# Designing a nanobody for a mixed surface on Cas2

Our target is an archaeal Cas2, a CRISPR-associated endoribonuclease, and our binder is a nanobody. The chemical problem is variety. Within one small site the target shows greasy side chains, a cluster of positive charges, and a loop that runs from acidic residues into aromatic and greasy ones. A binder has to satisfy all of them at once.

Structures and outcomes alike are computed here, not measured, so whether any of these designs really binds is unknown.

The target's sequence: MLTLVIYDITDDELRGRVAGFLKSKGLKRIQKSAFIGELADGDRASVEAGLRLLVRNSDRVNIQVFPLTPASYNRRSVIGVEYRYDDEGYLL

The starting nanobody's sequence: QVQLVESGGGLVQAGGSLRLSCAASGSILIISAVGWYRQAPGKQRELVAAIGSSGRTNYADSVKGRFTLSRDNAKNTVYLQMNSLKPEDTAVYYCNVRSGKDYWGQGTQVTVSS

Computed backbone of the complex, before any changes:
């Protein structure tokens, strides 16, 4: 299932660790504090457990995890400058 | 687990056209960049075309103007339209997705006869 993770984290080092963790789980950054990925239910549970562990000693954290349908994602509008955080790694 | 399947290969005379498809399980193609590679016998696999998650395309010089990538997110499919085919285009064609690691299909054979 498509899974959107958004967060607001005050501490810069913790915010970096959360972003690194989400990337290591195969999620792709779509904004500074927003990631999306295709996750099975077990992988989503693992991601949520890891996030709880990472932030357990902070009270300046909000993380929200949303399931999305393909249709809801495909119907999104992008306004403003298009972010290209995904790894386009294809050199031609 | 991501599964990719290429289709649309075959035998065609020089100057002909083929359309290759890359289909995936789940929704990974909607959020990912896709690369098309080819490998001729005795040669290294080479990247020939790529489409970004935003739909931006890029092509190797050897296929520029003849090959066109497109994306159909409703069908979770990427297409490679190959026109003006040459014998030098003969190869197995693979789609690739990078999402934490590389995912490859099994390939589809394209044979261009003179």
């Amino acid at each position: 299932m498509l899974t959107l993770v958004i967060y607001d984290i005050t501490d810069d080092e913790l915010r970096g660790r959360v972003a690194g963790f989400l990337k290591s789980k195969g999620l792709k950054r779509i904004q500074k504090s927003a990631f999306i990925g295709e996750l099975a239910d077990g992988d989503r549970a693992s991601v949520e457990a890891g996030l709880r562990l990472l932030v357990r000693n902070s009270d300046r954290v909000n993380i929200q995890v949303f399931p999305l349908t393909p249709a809801s994602y495909n119907r999104r509008s992008v306004i403003g400058v298009e972010y290209r955080y995904d790894d386009e790694g294809y050199l031609l | 687990q991501v599964q990719l399947v290429e289709s649309g290969g075959g035998l065609v005379q020089a100057g002909g056209s083929l359309r290759l498809s890359c289909a995936a399980s789940g929704s990974i193609l909607i959020i990912s960049a896709v690369g098309w590679y080819r490998q001729a016998p005795g040669k290294q696999r080479e990247l020939v075309a790529a489409i970004g998650s935003s739909g931006r395309t890029n092509y190797a010089d050897s296929v520029k103007g003849r090959f066109t990538l497109s994306r159909d997110n409703a069908k979770n499919t990427v297409y490679l339209q190959m026109n003006s085919l040459k014998p030098e285009d003969t190869a197995v064609y693979y789609c690739n997705v990078r999402s934490g690691k590389d995912y490859w299909g099994q390939g589809t054979q394209v044979t261009v006869s003179s």

Numbering runs sequentially along each chain, so it won't match the usual antibody schemes. On the target, the greasy part includes L2, I36, P70 and Y73; K25, K28 and R29 are basic; and the loop runs D86, D87, E88, G89, Y90, L91, L92. In the starting model, the binder's CDR1 covers the greasy part, while its CDR3 and framework gather around the target's Y90. At each step we try replacements on the best design so far.

## 1. S27E and S54N

We replace S27 in CDR1 and S54 in CDR2. Predicted affinity decreases, so the starting design stays. The old S27 rests on the target's L2, and S54 only grazes the target's E82. Neither new side chain can be placed reliably. One possible reason is that a charged glutamate suits greasy L2 poorly, but two changes came together.

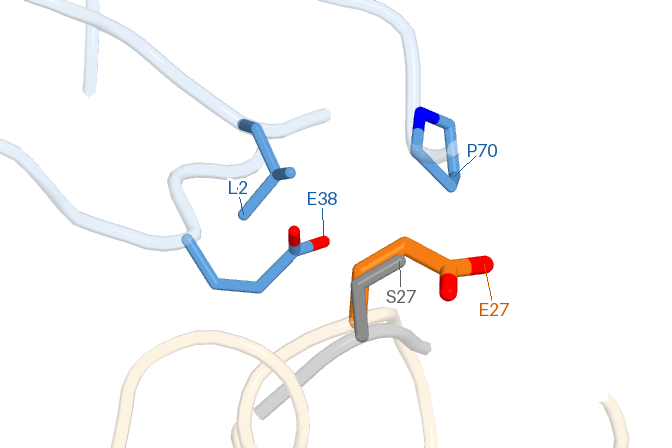
S27E in close-up, old side chain gray and new one orange, with the target's L2, E38 and P70 in blue. Each close-up shows one of several predicted models, with close polar atoms joined by dashes; the text goes by what most predictions agree on, which may be fewer bonds.

## 2. S27V and R98K

Now S27 becomes valine, and R98 in CDR3 becomes lysine. Computed binding goes down, and we keep the starting design. R98 begins with a side-chain hydrogen bond to the backbone of the target's G89 and a contact with Y90. Lysine keeps the positive charge but not arginine's broad, flat end, which may matter here. The new contacts are too uncertain to read, and the pair can't be separated.

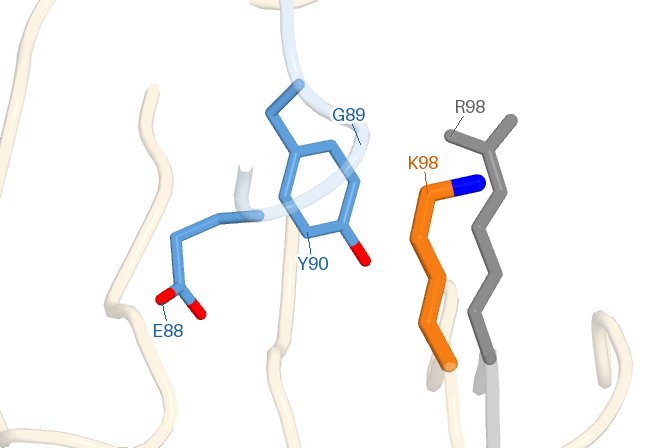
R98K in close-up, with the target's E88, G89 and Y90.

## 3. S27T

This step makes one replacement, threonine at 27 in CDR1. Predicted affinity decreases again, and the starting design remains the best design so far. T27 gives up L2, touches the target's P70 instead, and gains a hydrogen bond to E38. That looks like a fair trade on paper, so the contacts don't really explain the loss.

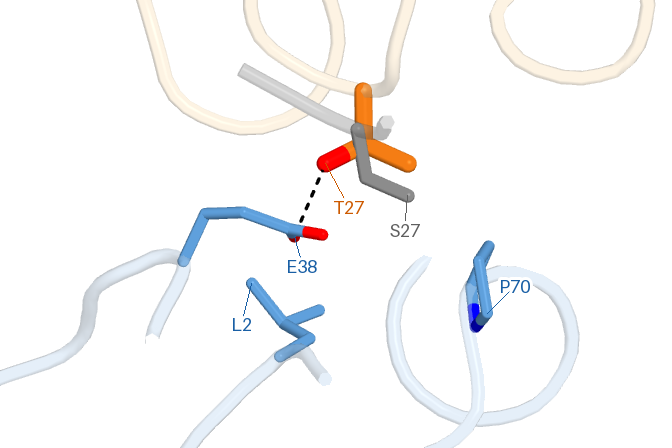
S27T in close-up, with the target's L2, E38 and P70.

## 4. S54N

Here S54N from the first step returns alone. Computed binding is essentially unchanged, and the replacement is not carried forward. Serine and asparagine both sit at the edge of CDR2, with only a slight touch on the target's E82, so there is little to gain or lose. It also suggests that S27E caused most of the drop in the first step.

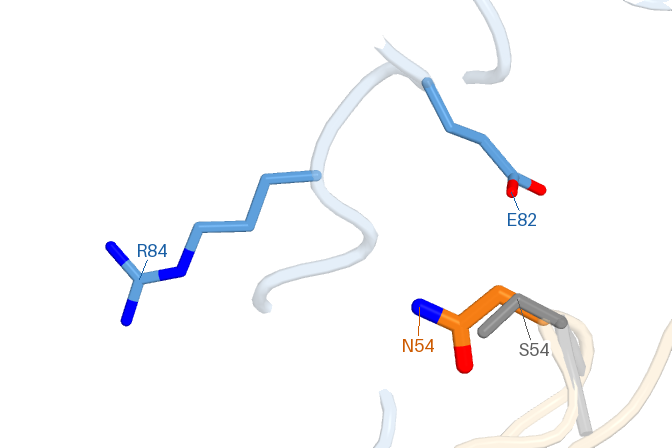
S54N in close-up, with the target's E82 and R84.

## 5. S53R and N58L

Both replacements are in CDR2. Predicted affinity increases, and this pair becomes the best design so far. The old S53 makes one hydrogen bond to the target's K28. R53 forms a salt bridge with E88, its side chain hydrogen-bonds to the backbones of R29 and Y85, and its own backbone pairs with D86. Meanwhile L58 settles against L92, which N58 hardly met. A positive charge facing an acidic loop is a sensible reason for the gain, though leucine may share the credit.

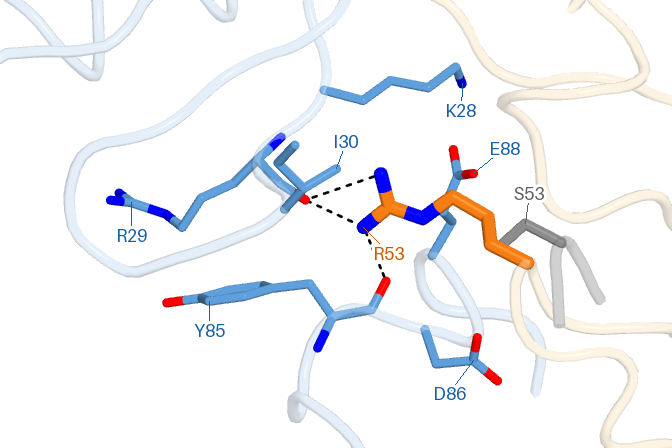
S53R in close-up, with the target's K28, R29, I30, Y85, D86 and E88.

## 6. I30V and S32A

We trim two CDR1 residues. Computed binding goes down by a wide margin, so both are dropped. I30 touches the target's L2, P70 and Y73; V30 keeps only Y73. S32 has a hydrogen bond to K28 that alanine cannot make. The smaller valine probably fills the greasy patch less well, but we can't say which replacement costs more.

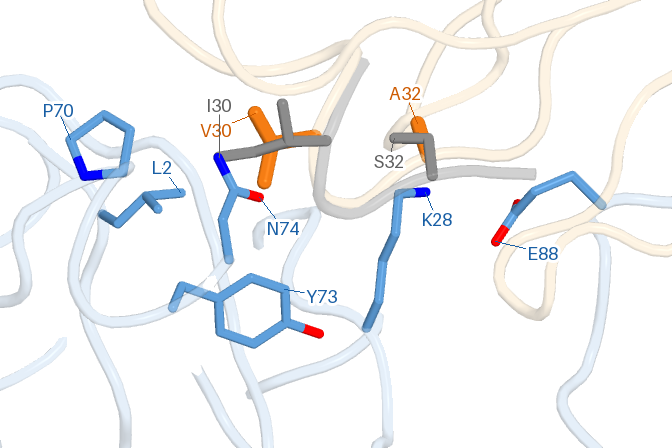
I30V and S32A in close-up, with the target's L2, K28, P70, Y73, N74 and E88.

## 7. I31Y and S99E

I31 is in CDR1 and S99 in CDR3. Predicted affinity decreases sharply, and the best design so far stands. I31 nestles among the target's L2, K28, I36, G37 and Y73, while the S99 side chain hydrogen-bonds to the backbone of G26. With the replacements, neither residue has a dependable position. Tyrosine may simply be too big for a place that isoleucine fills, but S99E clouds the reading.

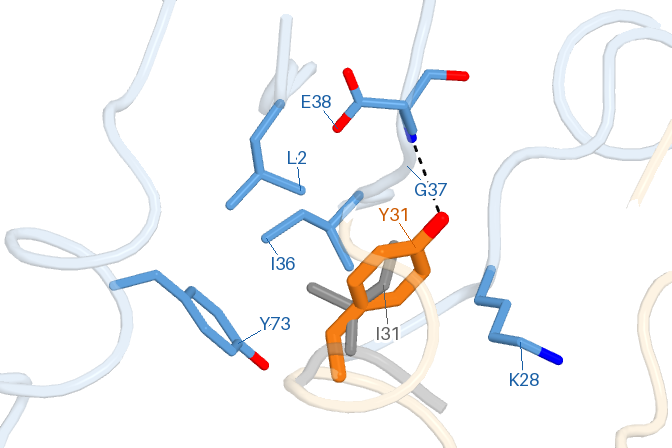
I31Y in close-up, with the target's L2, K28, I36, G37, E38 and Y73.

## 8. I31W

Tryptophan now goes in at 31, on its own. Again there is a large drop in computed binding, and I31 is kept. The isoleucine had the same greasy surroundings as before, and the model finds no trustworthy place for W31. This time nothing else has changed, so the loss belongs to this position. Size is the likely reason, since tryptophan is greasy too but far bulkier.

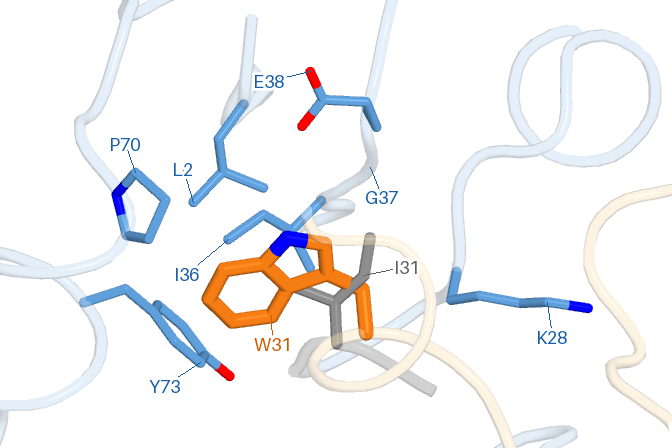
I31W in close-up, with the target's L2, K28, I36, G37, E38, P70 and Y73.

## 9. A50V

This single replacement is in CDR2. Predicted affinity increases, and V50 is carried forward in the new best design so far. A50 touches only the target's Y90; V50 reaches both Y90 and L92. The backbone hydrogen bond from the binder's G35 to Y90 disappears, yet the balance is favorable. A little more greasy surface against two greasy neighbors plausibly explains it.

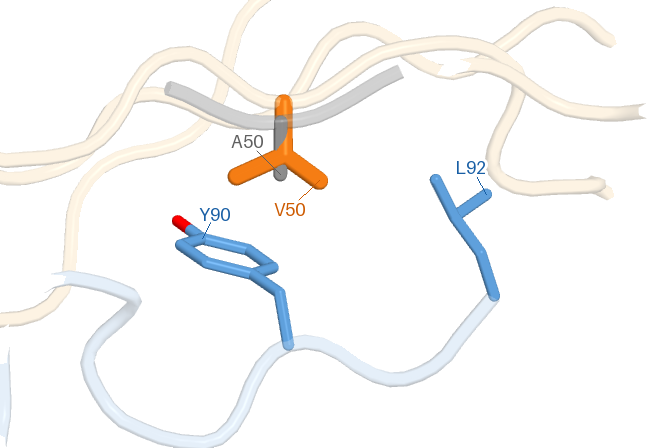
A50V in close-up, with the target's Y90 and L92.

## 10. V50M

If valine suits position 50, does something longer? We try methionine, and computed binding falls steeply, so V50 stays. M50 holds on to the target's Y90 but loses L92, and the whole binder shifts. In CDR1, I30 leaves L2 and I31 leaves K28. R53 gains a salt bridge with D87, which evidently doesn't compensate. The longer side chain probably doesn't fit the space that valine fills.

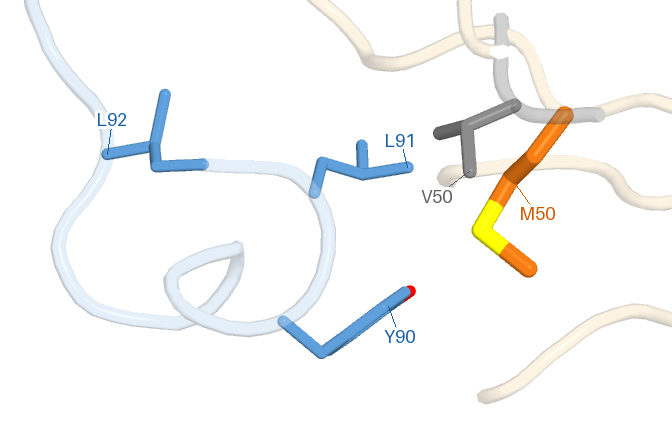
V50M in close-up, with the target's Y90, L91 and L92.

## 11. A33P and R98N

A33 is in CDR1, R98 in CDR3. Predicted affinity decreases greatly, and neither replacement is kept. A33 lies against the target's D87, E88 and Y90, with a backbone hydrogen bond to E88. The R98 side chain hydrogen-bonds to the backbone of E88 and touches Y90. Both new residues are poorly defined in the model. Asparagine is shorter than arginine and uncharged, a likely handicap beside E88, but proline may be just as much to blame.

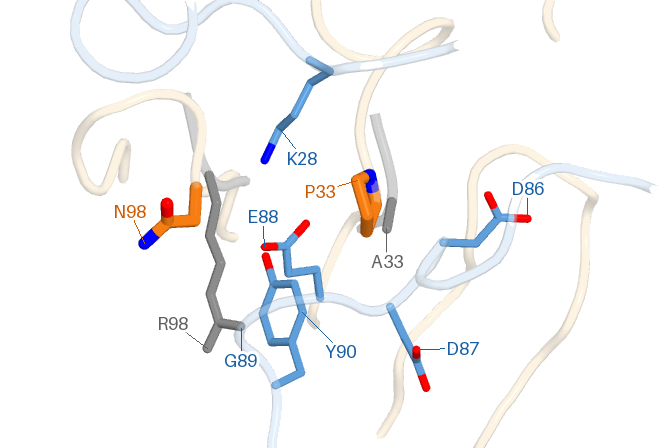
A33P and R98N in close-up, with the target's K28, D86, D87, E88, G89 and Y90.

## 12. R53I

This step tests the CDR2 arginine by itself. Computed binding goes down, and R53 is retained. I53 still touches the target's Y83 and E88, and its backbone still pairs with D86. What goes is the salt bridge with E88 and the side-chain hydrogen bond to the backbone of R29. With the backbone contacts intact, the missing charge is the natural suspect.

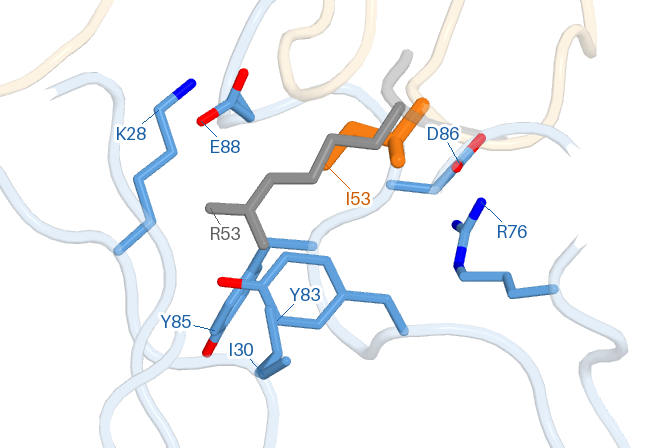
R53I in close-up, with the target's K28, I30, R76, Y83, Y85, D86 and E88.

## 13. S32K and V34T

Two more CDR1 replacements go in. The result is a severe loss of predicted affinity, and the best design so far is unchanged. S32 hydrogen-bonds to the target's K28, whereas V34 only skims Y90. The new contacts can't be trusted. Lysine at 32 would bring a positive charge toward K28, also positive, and that repulsion is a reasonable guess at the cause.

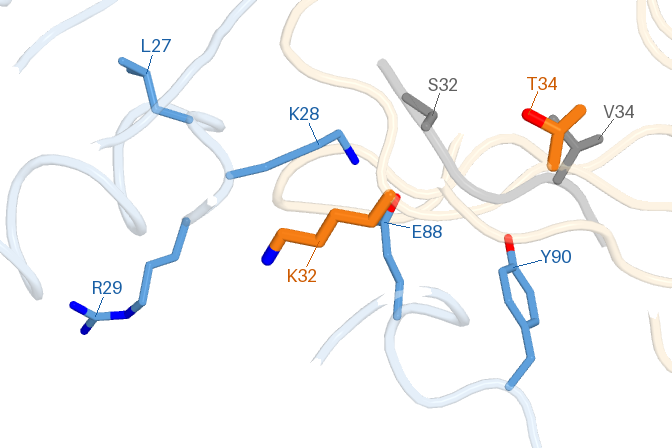
S32K and V34T in close-up, the variant laid onto the earlier design's pose, with the target's L27, K28, R29, E88 and Y90.

## 14. A33N and N96Y

We replace A33 in CDR1 and N96 in CDR3. Computed binding drops heavily, and both originals stay. N96 holds the target's Y90 through backbone and side-chain hydrogen bonds as well as direct packing; Y96 keeps no lasting contact. N33 finds the backbone of D87 and touches L91, but the binder moves, and its Y37 loses Y90. Losing the polar grip on Y90 may be the main cost, though the replacements aren't separated.

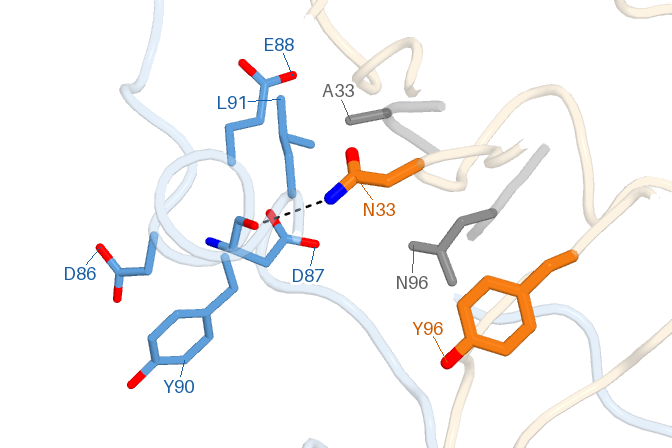
A33N and N96Y in close-up, with the target's D86, D87, E88, Y90 and L91.

## 15. V50W and R53Y

Both CDR2 positions now receive aromatics. Predicted affinity decreases markedly, and V50 and R53 remain. V50 was touching the target's Y90 and L92, and R53 was bridging to E88. Neither aromatic has a clear position. Tyrosine can't supply arginine's positive charge, and tryptophan is much larger than valine; either could be responsible.

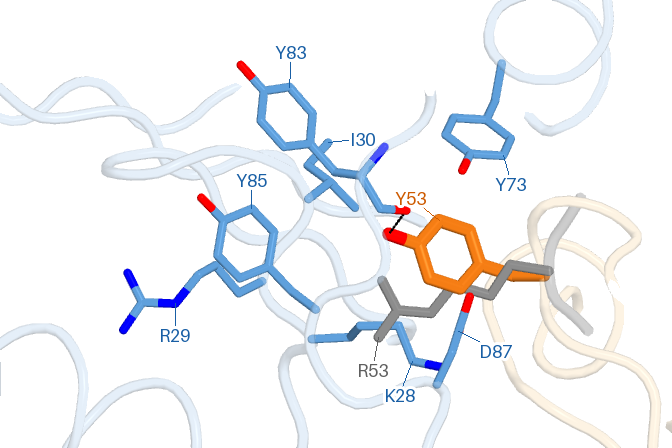
R53Y in close-up, with the target's K28, R29, I30, Y73, Y83, Y85 and D87.

## 16. R53S and R98N

Two arginines go at once, one in CDR2 and one in CDR3. Computed binding goes down dramatically, and both arginines stay. They were reaching the target's acidic loop, R53 by its salt bridge with E88 and R98 by a side-chain hydrogen bond to E88's backbone. The replacements have no reliable contacts. Removing two positive charges from beside an acidic loop probably hurts, but the shares are unknown.

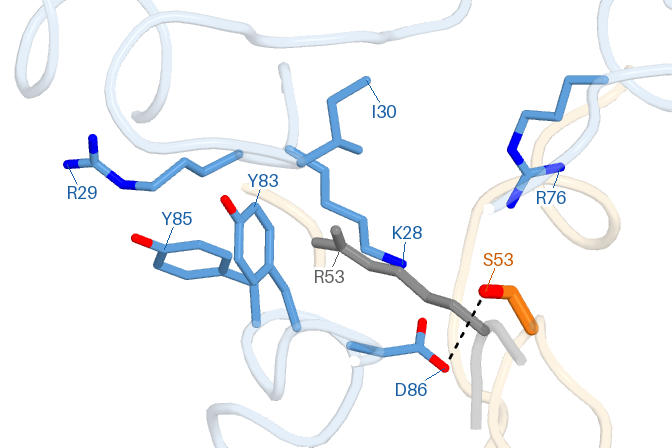
R53S in close-up, with the target's K28, R29, I30, R76, Y83, Y85 and D86.

## 17. G26N and G100E

Two glycines gain side chains, one in CDR1 and one in CDR3. Predicted affinity increases, and both replacements are carried forward. G26 was barely near the target's E38, and N26 now rests against it. G100 had only faint touches on K23 and G26; E100 lies against K25. A negative charge beside a lysine is a plausible help, though N26 may contribute as well.

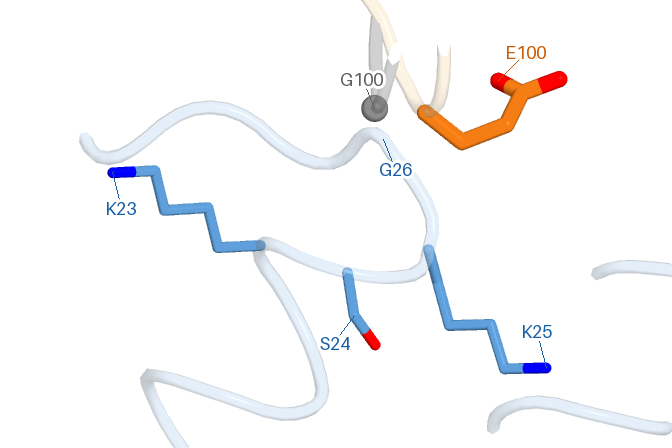
G100E in close-up, with the target's K23, S24, K25 and G26.

## The design we end with

This last version is the best overall, and its predicted binding is far stronger than the starting design's. It carries G26N, A50V, S53R, N58L and G100E.

The final sequence: QVQLVESGGGLVQAGGSLRLSCAASNSILIISAVGWYRQAPGKQRELVAVIGRSGRTLYADSVKGRFTLSRDNAKNTVYLQMNSLKPEDTAVYYCNVRSEKDYWGQGTQVTVSS

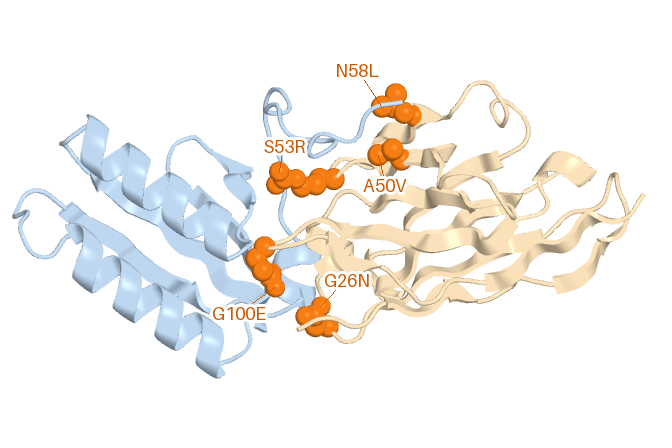
The whole final complex, target pale blue and binder pale orange, with the side chains that differ from the start as orange spheres.

## What this target wants from a binder

The predictions favor matching each part of the site with its own chemistry. Against the target's L2, I36, P70 and Y73, they favor isoleucine at binder positions 30 and 31. Tryptophan alone at 31 is costly, so bulk is best avoided there; the case against valine at 30 is weaker, because S32A came with it.

Facing the acidic loop, position 53 favors arginine. Isoleucine alone does worse, and tyrosine and serine fell in pairs. R98 also looks worth keeping, though it was never tested alone. Near Y90 and L92, position 50 favors valine: alanine reaches less and methionine disturbs the fit. Keeping N96 on Y90 and a small alanine at 33 seems prudent, but those tests were also paired.

Near K25, an acidic residue at 100 looks promising, with credit shared with N26. Close to K28, added positive charge is a likely risk. S27 is best left alone, even though its contacts don't fully say why, and S54 tolerates asparagine without benefit.